Substitutions in a nanobody modelled against a Bro-N domain-containing protein

The starting design is a 118-residue nanobody that meets its target, a Bro-N domain-containing protein or possibly one domain of it, with all three CDR loops and part of the framework.

Target: MNELKLFENRQIRSTWDDEKEEWFFSIVDIVGALTESSNPRRYWSDLKRKITDEESGIELYEKIVQLKMQSSNGKFYSTDAADMAGIFRIIQSIPSPKAEPFKLWL

Starting design: QVQLVESGGGLVQPGGSLRLSCVASGFISTRIMANWFRQAPGKEREFVAGVDAGGSDTYYADSVKGRFTVSRDDAKNTVYLQMNSLKPEDTGVYYCKRWDLRLDTPLWGQGTQVTVSS

The two are predicted to dock like this:
């Protein structure tokens, strides 16, 4: 089951994962909403690399799941996603005044 | 019960190469990262290399960058570690690791010994 919700007019995609029985959220969508980067995919790629360079950071990303999610062009692409606990930990690495409102919105 | 089985370790001279394999027996999600760790005698287990689902992005510890290549073949439930230009400092037991989504716990292989010595 897929859902799309808006945080401050930005799309945040989510899907129910039957294997873990938990909601997973598109990390790139969250990065885009929190940073307003013109290239949230690159922002996430750079952030993932920085965090995986640390011993404790690799344990964070071992639980990231790739899910097929529909993009704005209507096509489905593999997208990095994390459950709510993983999202909260990722947000701690993003300097943004929107981080606290976003956590409440979840 | 899913098990991870590493193979391909052995004794090799400095500058040599080895290719490790990690085969999953049973069902394991292909939607998650696959990782290699190693443990040298008297040291803690450390990250070596990892590959994202689908194989597009790879990550390496600084000590192995440019020498090791991680890859995966999901059709064979196998993850590989190609180790080139091996040094004595690479000696240790190499483990593959996957996250088990159903149990929400780490899954470790038994390890394969790599010894780099003249």
């Amino acid at each position: 089951m897929n859902e799309l919700k808006l945080f401050e007019n930005r799309q945040i995609r989510s899907t129910w994962d039957d294997e873990k029985e938990e909601w997973f959220f598109s990390i790139v969508d969250i990065v885009g909403a929190l940073t307003e980067s013109s290239n949230p995919r690159r922002y996430w790629s750079d952030l993932k690399r920085k965090i995986t360079d640390e011993e404790s950071g690799i344990e964070l990303y071992e639980k990231i799941v790739q899910l097929k999610m529909q993009s704005s062009n209507g096509k489905f692409y593999s997208t990095d996603a994390a459950d709510m606990a993983g999202i909260f930990r990722i947000i701690q690495s993003i300097p943004s005044p929107k981080a606290e409102p976003f956590k409440l919105w979840l | 019960q899913v098990q991870l089985v590493e193979s391909g370790g052995g004794l090799v001279q400095p500058g040599g190469s080895l290719r490790l394999s990690c085969v999953a027996s049973g069902f394991i999600s292909t939607r998650i990262m696959a990782n290699w760790f190693r443990q040298a005698p008297g040291k803690e287990r450390e990250f070596v290399a990892g590959v994202d689902a689908g194989g597009s992005d790879t990550y390496y510890a600084d000590s192995v960058k440019g020498r090791f290549t991680v890859s995966r073949d999901d059709a064979k439930n196998t993850v590989y570690l190609q180790m080139n230009s091996l040094k004595p400092e690479d000696t240790g037991v190499y483990y593959c690791k996957r996250w088990d989504l159903r149990l929400d716990t780490p899954l470790w292989g038994q390890g394969t010994q790599v010894t780099v010595s003249s």

Numbering is sequential along each chain and follows no antibody scheme. All structures and outcomes here are unverified predictions from a structural model, not measurements.

In CDR1, Arg31 forms salt bridges with target Asp17 and Glu19 and a backbone hydrogen bond with the strand at Gln66. CDR2 and framework Phe47 lie against helical target residues, including Lys48, Thr52 and Ile58. In CDR3, Lys97 pairs with target Glu62 and Asp104 with target Lys20. Each mutant is made from, and compared with, the current lead, initially this design.

The first mutant combines A53S and Y59I in CDR2. Ala53 touches target Gln66 and hydrogen-bonds to it through the backbone, while Tyr59 hydrogen-bonds to target Lys48 and rests on Thr52. Predicted affinity improves, and this mutant becomes the current lead. Ser53 keeps the Gln66 contacts, and Ile59 nestles among target Lys48, Arg49, Thr52 and Tyr61. An aliphatic side chain plausibly suits their nonpolar portions, though neither substitution is tested alone.

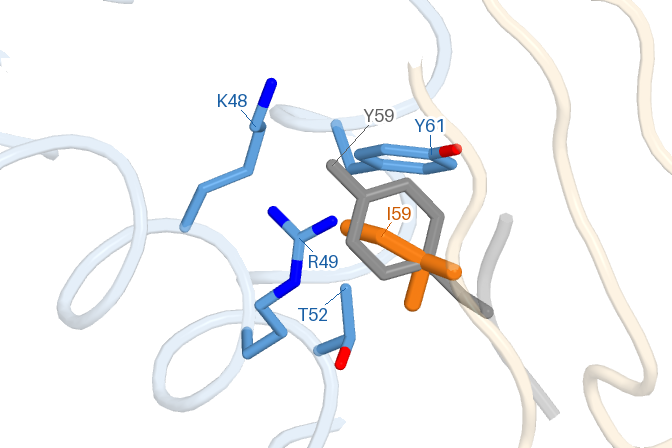
Y59I beside target Lys48, Arg49, Thr52 and Tyr61, with the old side chain gray, the new one orange and target residues blue. Each close-up shows one of several predicted models, with close polar atoms joined by dashes; the discussion ignores those that don't recur across predictions.

K97L and L101G alter CDR3, where Lys97 pairs with target Glu62 and Leu101 covers target Glu19, Lys20 and Val65. Binding drops sharply, per the model. No reliable pose emerges; removing a charge pair and a hydrophobic contact together probably costs too much.

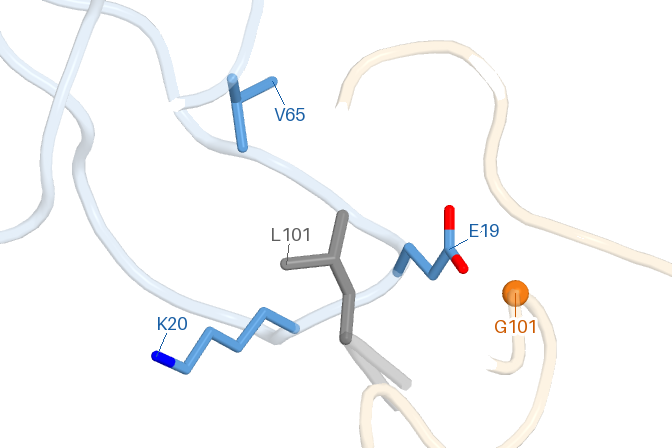
L101G overlaid on the lead's pose, near target Glu19, Lys20 and Val65.

R31K replaces the arginine that bridges target Asp17 and Glu19 and touches Leu67. Predicted binding is higher, and the mutant takes over as current lead. Lys31 keeps both salt bridges and the backbone bond to Gln66 but leaves Leu67. The positive charge still suits this acidic patch, though the contacts do not explain the gain.

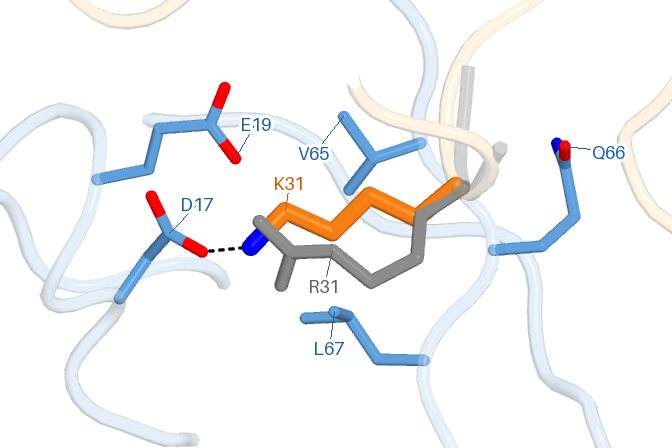
R31K with target Asp17, Glu19, Val65, Gln66 and Leu67.

G50Y adds a ring in CDR2 where the glycine backbone hydrogen-bonds to target Tyr61. Introducing it is expected to lower binding greatly. The model cannot place the mutant with confidence, perhaps because so close an approach leaves no room for tyrosine.

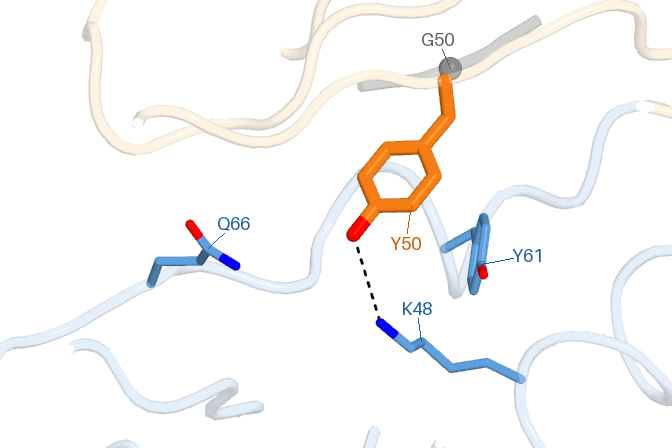
G50Y with target Lys48, Tyr61 and Gln66.

S56T changes a CDR2 serine with no persistent target contact. The mutant is predicted to be about as able to bind, and the lead stands. Thr56 also stays clear of the target, so its extra methyl group likely matters little.

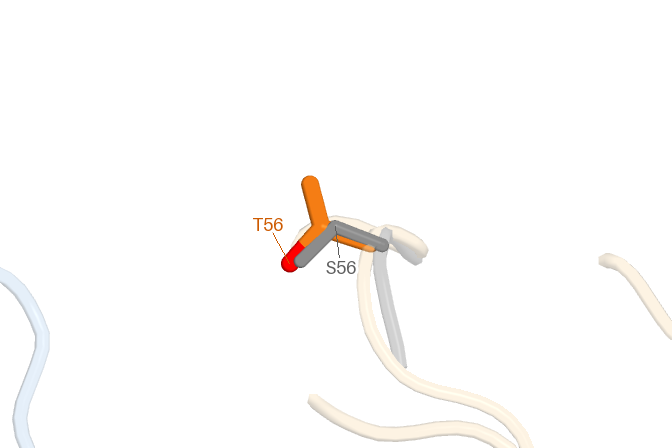
S56T, with no target residue near enough to draw.

Here T58L and L101N are examined. The backbone of binder Thr58 hydrogen-bonds to target Arg49, and Leu101 lies on target Glu19, Lys20 and Val65. Modelled binding is greatly diminished. Leu58 loses hold of the target, and Asn101 retains only Lys20. A polar amide is probably a poor partner for Val65, but either substitution could be responsible.

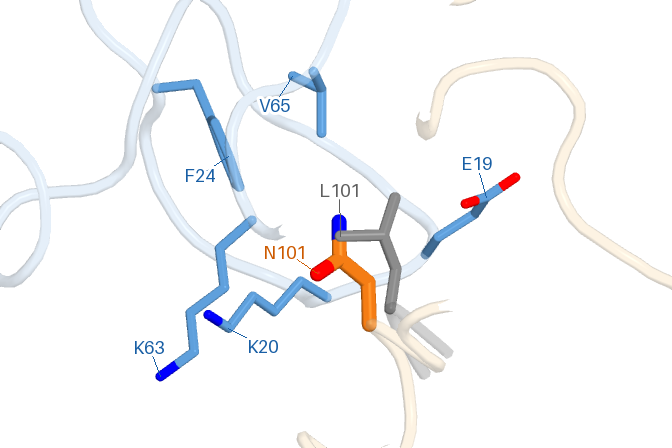
L101N with target Glu19, Lys20, Phe24, Lys63 and Val65.

K31I is paired with I59Y. Lys31 bridges target Asp17 and Glu19, and Ile59 sits among target Lys48, Arg49, Thr52 and Tyr61. Predicted affinity is severely compromised, and no dependable pose is found. Isoleucine cannot form the salt bridges, and the restored tyrosine may add to the loss.

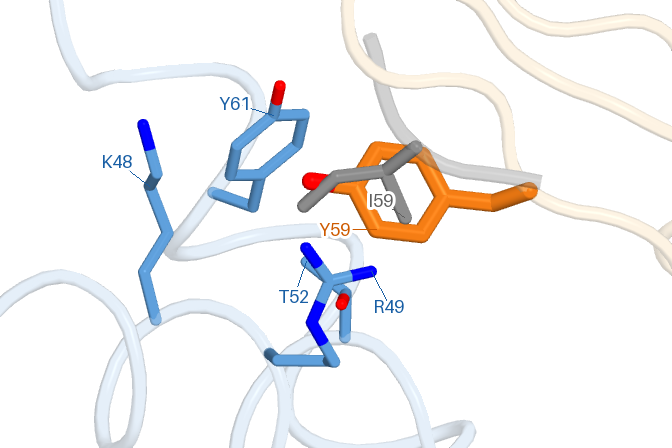
I59Y with target Lys48, Arg49, Thr52 and Tyr61.

N35Y enlarges a CDR1 asparagine that only grazes target Tyr61 and Glu62. In the model, binding falls steeply. The complex has no settled arrangement, suggesting that the gap here is too narrow for a ring.

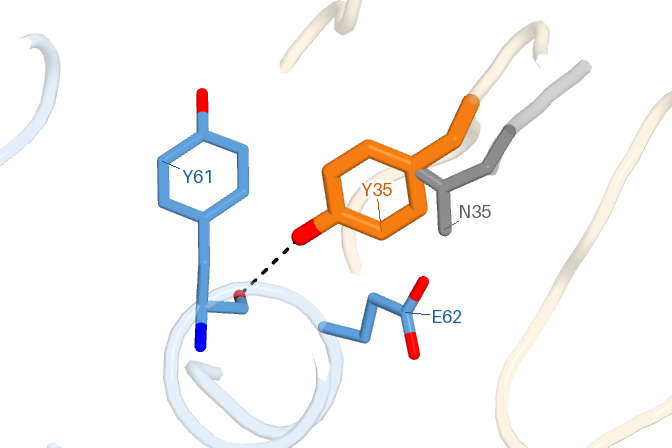
N35Y with target Tyr61 and Glu62.

I59Y and L101F put aromatics in place of Ile59, against the target's helical face, and Leu101, over target Glu19, Lys20 and Val65. Computed binding is much lower. Tyr59 hydrogen-bonds to target Lys48 and Tyr61, and Phe101 additionally reaches Asp17 and Phe24, but binder Ile32, Met33 and Phe37 lose contacts. The larger rings may disturb the seating of the surrounding surface.

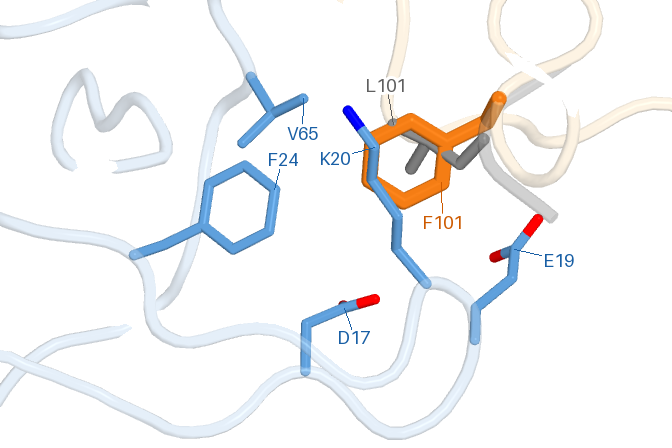
L101F with target Asp17, Glu19, Lys20, Phe24 and Val65.

D57K reverses the charge of a CDR2 aspartate that pairs with target Lys48 and Arg49. The substitution is predicted to weaken binding drastically. No trustworthy pose remains, most likely because repulsion replaces attraction at this basic patch.

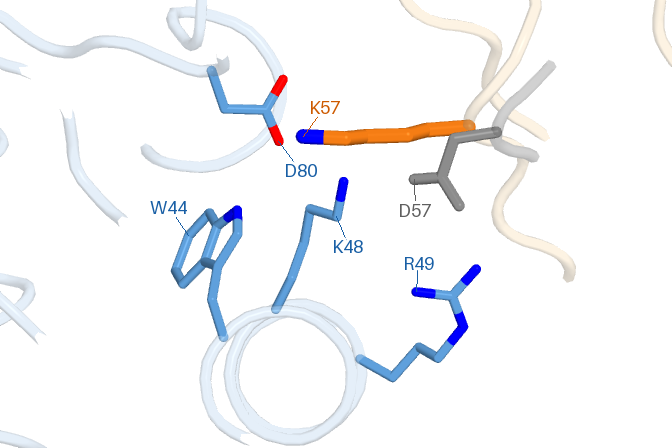
D57K overlaid on the lead's pose, near target Trp44, Lys48, Arg49 and Asp80.

S53Y replaces the serine that touches target Gln66 and bonds to it through the backbone. The mutant is thought to be far less able to bind. Tyr53 still touches Gln66, but the hydrogen bond is gone, as is that between binder Gly50 and target Tyr61. Its bulk may push CDR2 out of position.

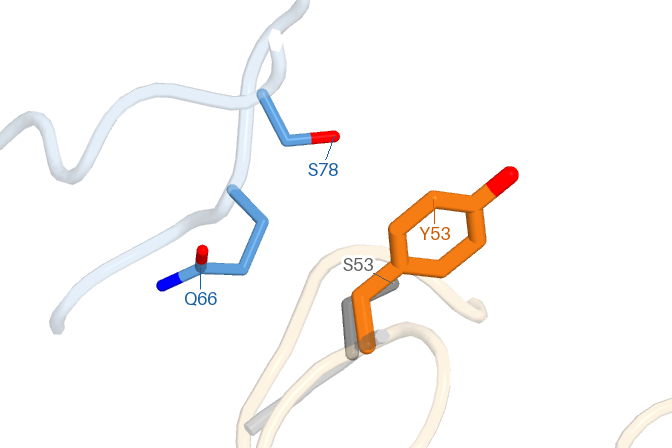
S53Y with target Gln66 and Ser78.

K31N and I59Y replace the lysine bridging target Asp17 and Glu19 and the isoleucine on the helical face. Predicted binding is strongly reduced. Asn31 keeps the backbone bond to Gln66 without the salt bridges, while Tyr59 keeps the neighbours of Ile59 and hydrogen-bonds to target Lys48. Lost charge is a plausible cause, but the tyrosine cannot be excluded.

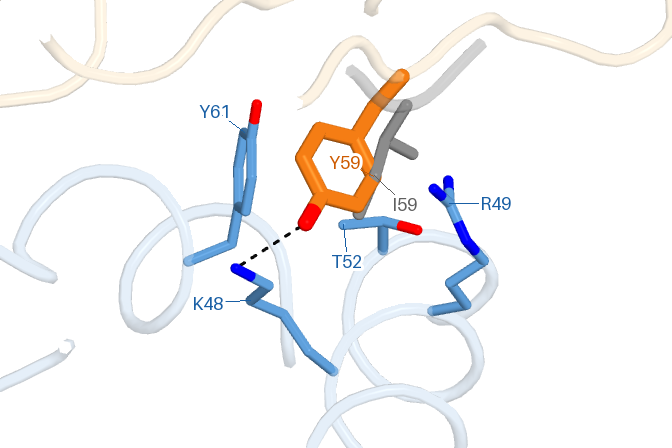
I59Y, in the mutant with K31N, beside target Lys48, Arg49, Thr52 and Tyr61.

R102H changes a CDR3 arginine that merely brushes target Glu19. Predicted affinity is essentially unaltered, and the lead is retained. His102 hydrogen-bonds to the Glu19 backbone, apparently too peripheral a contact to matter.

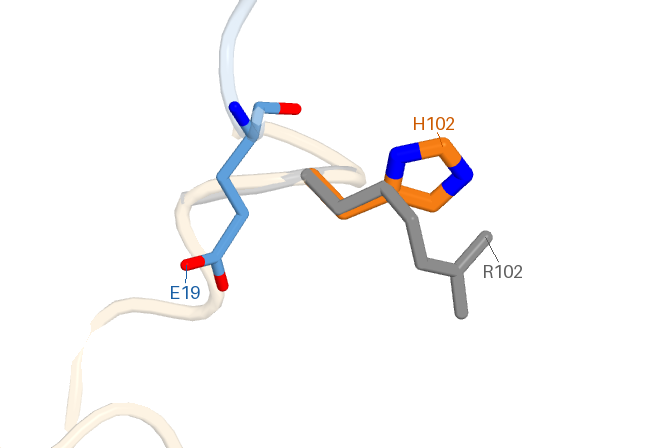
R102H with target Glu19.

I32N makes a polar residue of the CDR1 isoleucine resting on target Lys63 and Val65. Binding holds steady, per the model, and the substitution is not kept. Asn32 stays on Val65 and hydrogen-bonds to the target Glu62 backbone, while binder Met33 and Phe37 lose contacts. Gains and losses may cancel.

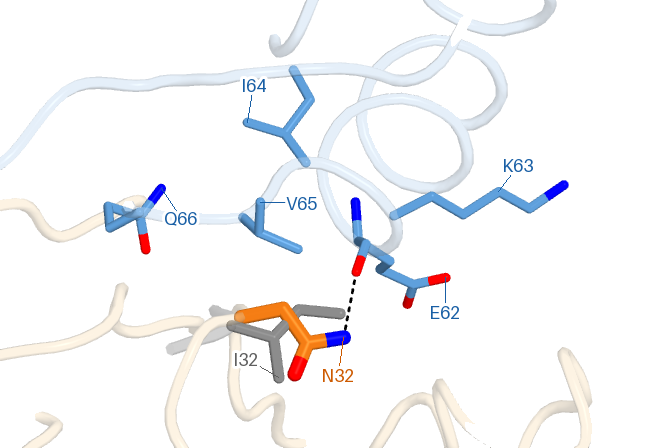
I32N with target Glu62, Lys63, Ile64, Val65 and Gln66.

S53A and I59V shorten Ser53, at target Gln66, and Ile59, among target Lys48, Arg49, Thr52 and Tyr61. Modelled binding is far lower. Ala53 lacks the backbone bond to Gln66, and Val59 no longer reaches Lys48 or Arg49. Valine may be too short, although alanine could contribute.

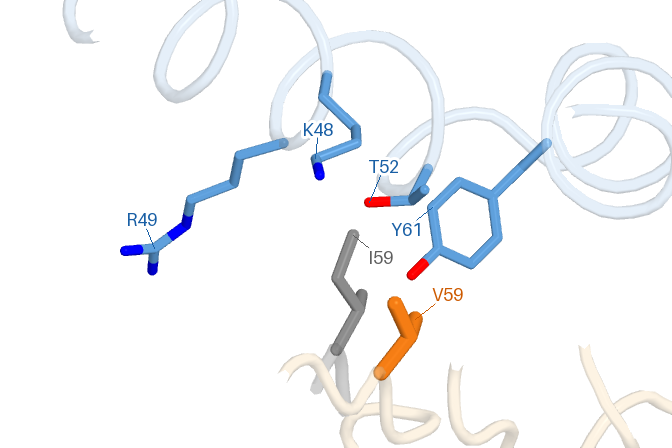
I59V with target Lys48, Arg49, Thr52 and Tyr61.

I59M alone replaces the isoleucine at that same site. It is expected to leave binding intact, so the lead is unchanged. Met59 touches all the same target residues, suggesting that aliphatic reach matters more than branching.

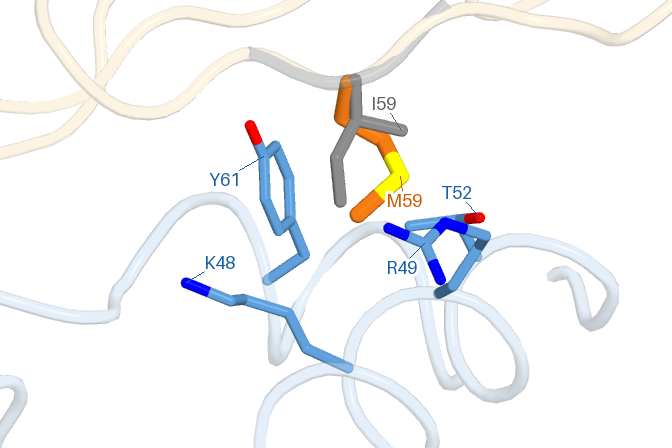
I59M with target Lys48, Arg49, Thr52 and Tyr61.

F27Y and T58V alter CDR1 Phe27, which skims target Glu19, and Thr58, whose backbone bonds to target Arg49. The mutant is predicted to bind about as well and is not carried forward. Tyr27 hydrogen-bonds to Glu19, but binder Leu101 loses its contact there. Val58 preserves the Arg49 bond, so the threonine hydroxyl seems dispensable.

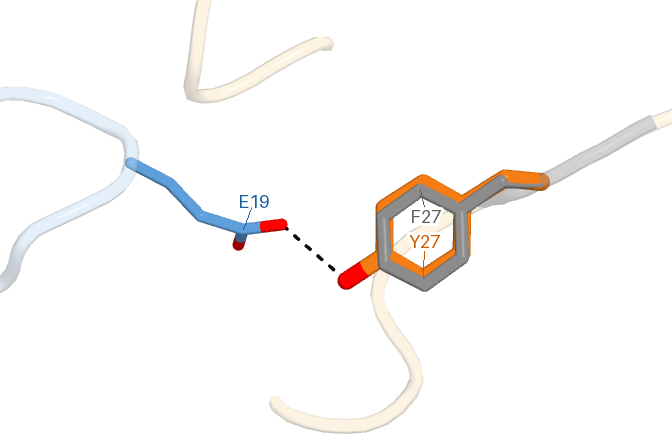
F27Y with target Glu19.

I32T and K97H replace Ile32, on target Lys63 and Val65, and Lys97, paired with target Glu62. Predicted binding is enhanced, and this mutant becomes the current lead. Thr32 touches the target only lightly, His97 exchanges the salt bridge for a hydrogen bond to Glu62, and binder Asn35 now hydrogen-bonds to and rests on target Tyr61. The pair may let this region settle more closely, but neither substitution can be credited alone.

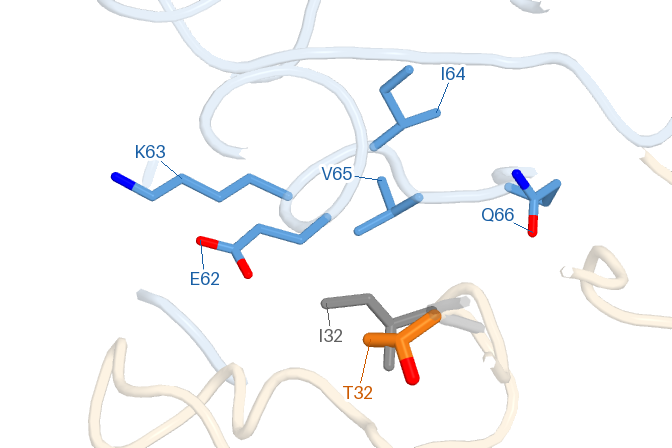
I32T with target Glu62, Lys63, Ile64, Val65 and Gln66.

F27L and N35D change Phe27, at the fringe of target Glu19, and Asn35, now bonded to target Tyr61. Predicted affinity is heavily compromised, with no credible pose. Aspartate would bring a negative charge near target Glu62, a possible cause, though the leucine is not tested separately.

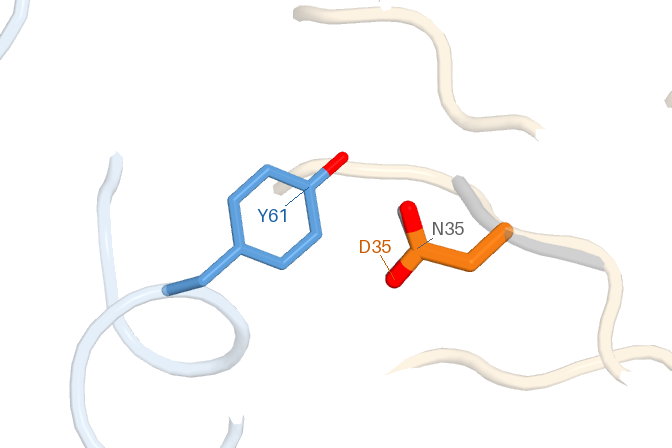
N35D overlaid on the lead's pose, near target Tyr61.

The best design overall carries R31K, I32T, A53S, Y59I and K97H. It is predicted to bind far better than the start, through a confidently modelled interface.

Final design: QVQLVESGGGLVQPGGSLRLSCVASGFISTKTMANWFRQAPGKEREFVAGVDSGGSDTIYADSVKGRFTVSRDDAKNTVYLQMNSLKPEDTGVYYCHRWDLRLDTPLWGQGTQVTVSS

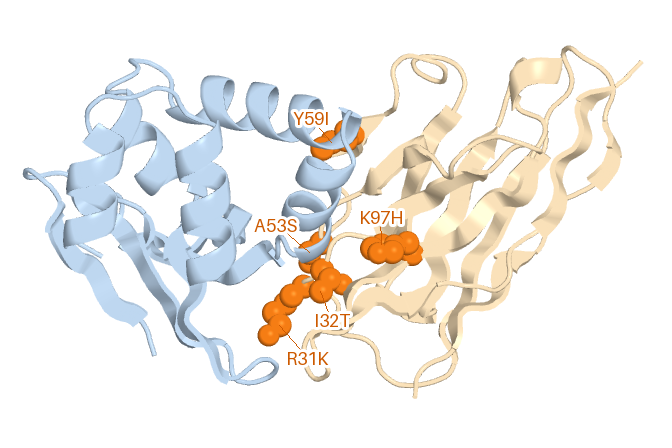
The final complex, with the target pale blue, the binder pale orange and side chains that differ from the start as orange spheres.

For this target, the predictions favor a positive residue, preferably lysine, at binder position 31 facing Asp17 and Glu19, and aspartate at 57 facing Lys48 and Arg49. They favor isoleucine or methionine at 59 against the helical face, leucine at 101 over Val65, a small residue such as serine at 53 beside Gln66, glycine at 50 and asparagine at 35 beside Tyr61. Histidine at 97, hydrogen-bonding to Glu62, is favored together with threonine at 32. Positions 56 and 102 tolerate the substitutions tried. The predictions argue against bulky rings at 35, 50 and 53 and charge reversal at 57. On the weaker evidence of paired substitutions, they also disfavor an uncharged residue at 31, aspartate at 35, tyrosine or valine at 59, and glycine, asparagine or phenylalanine at 101.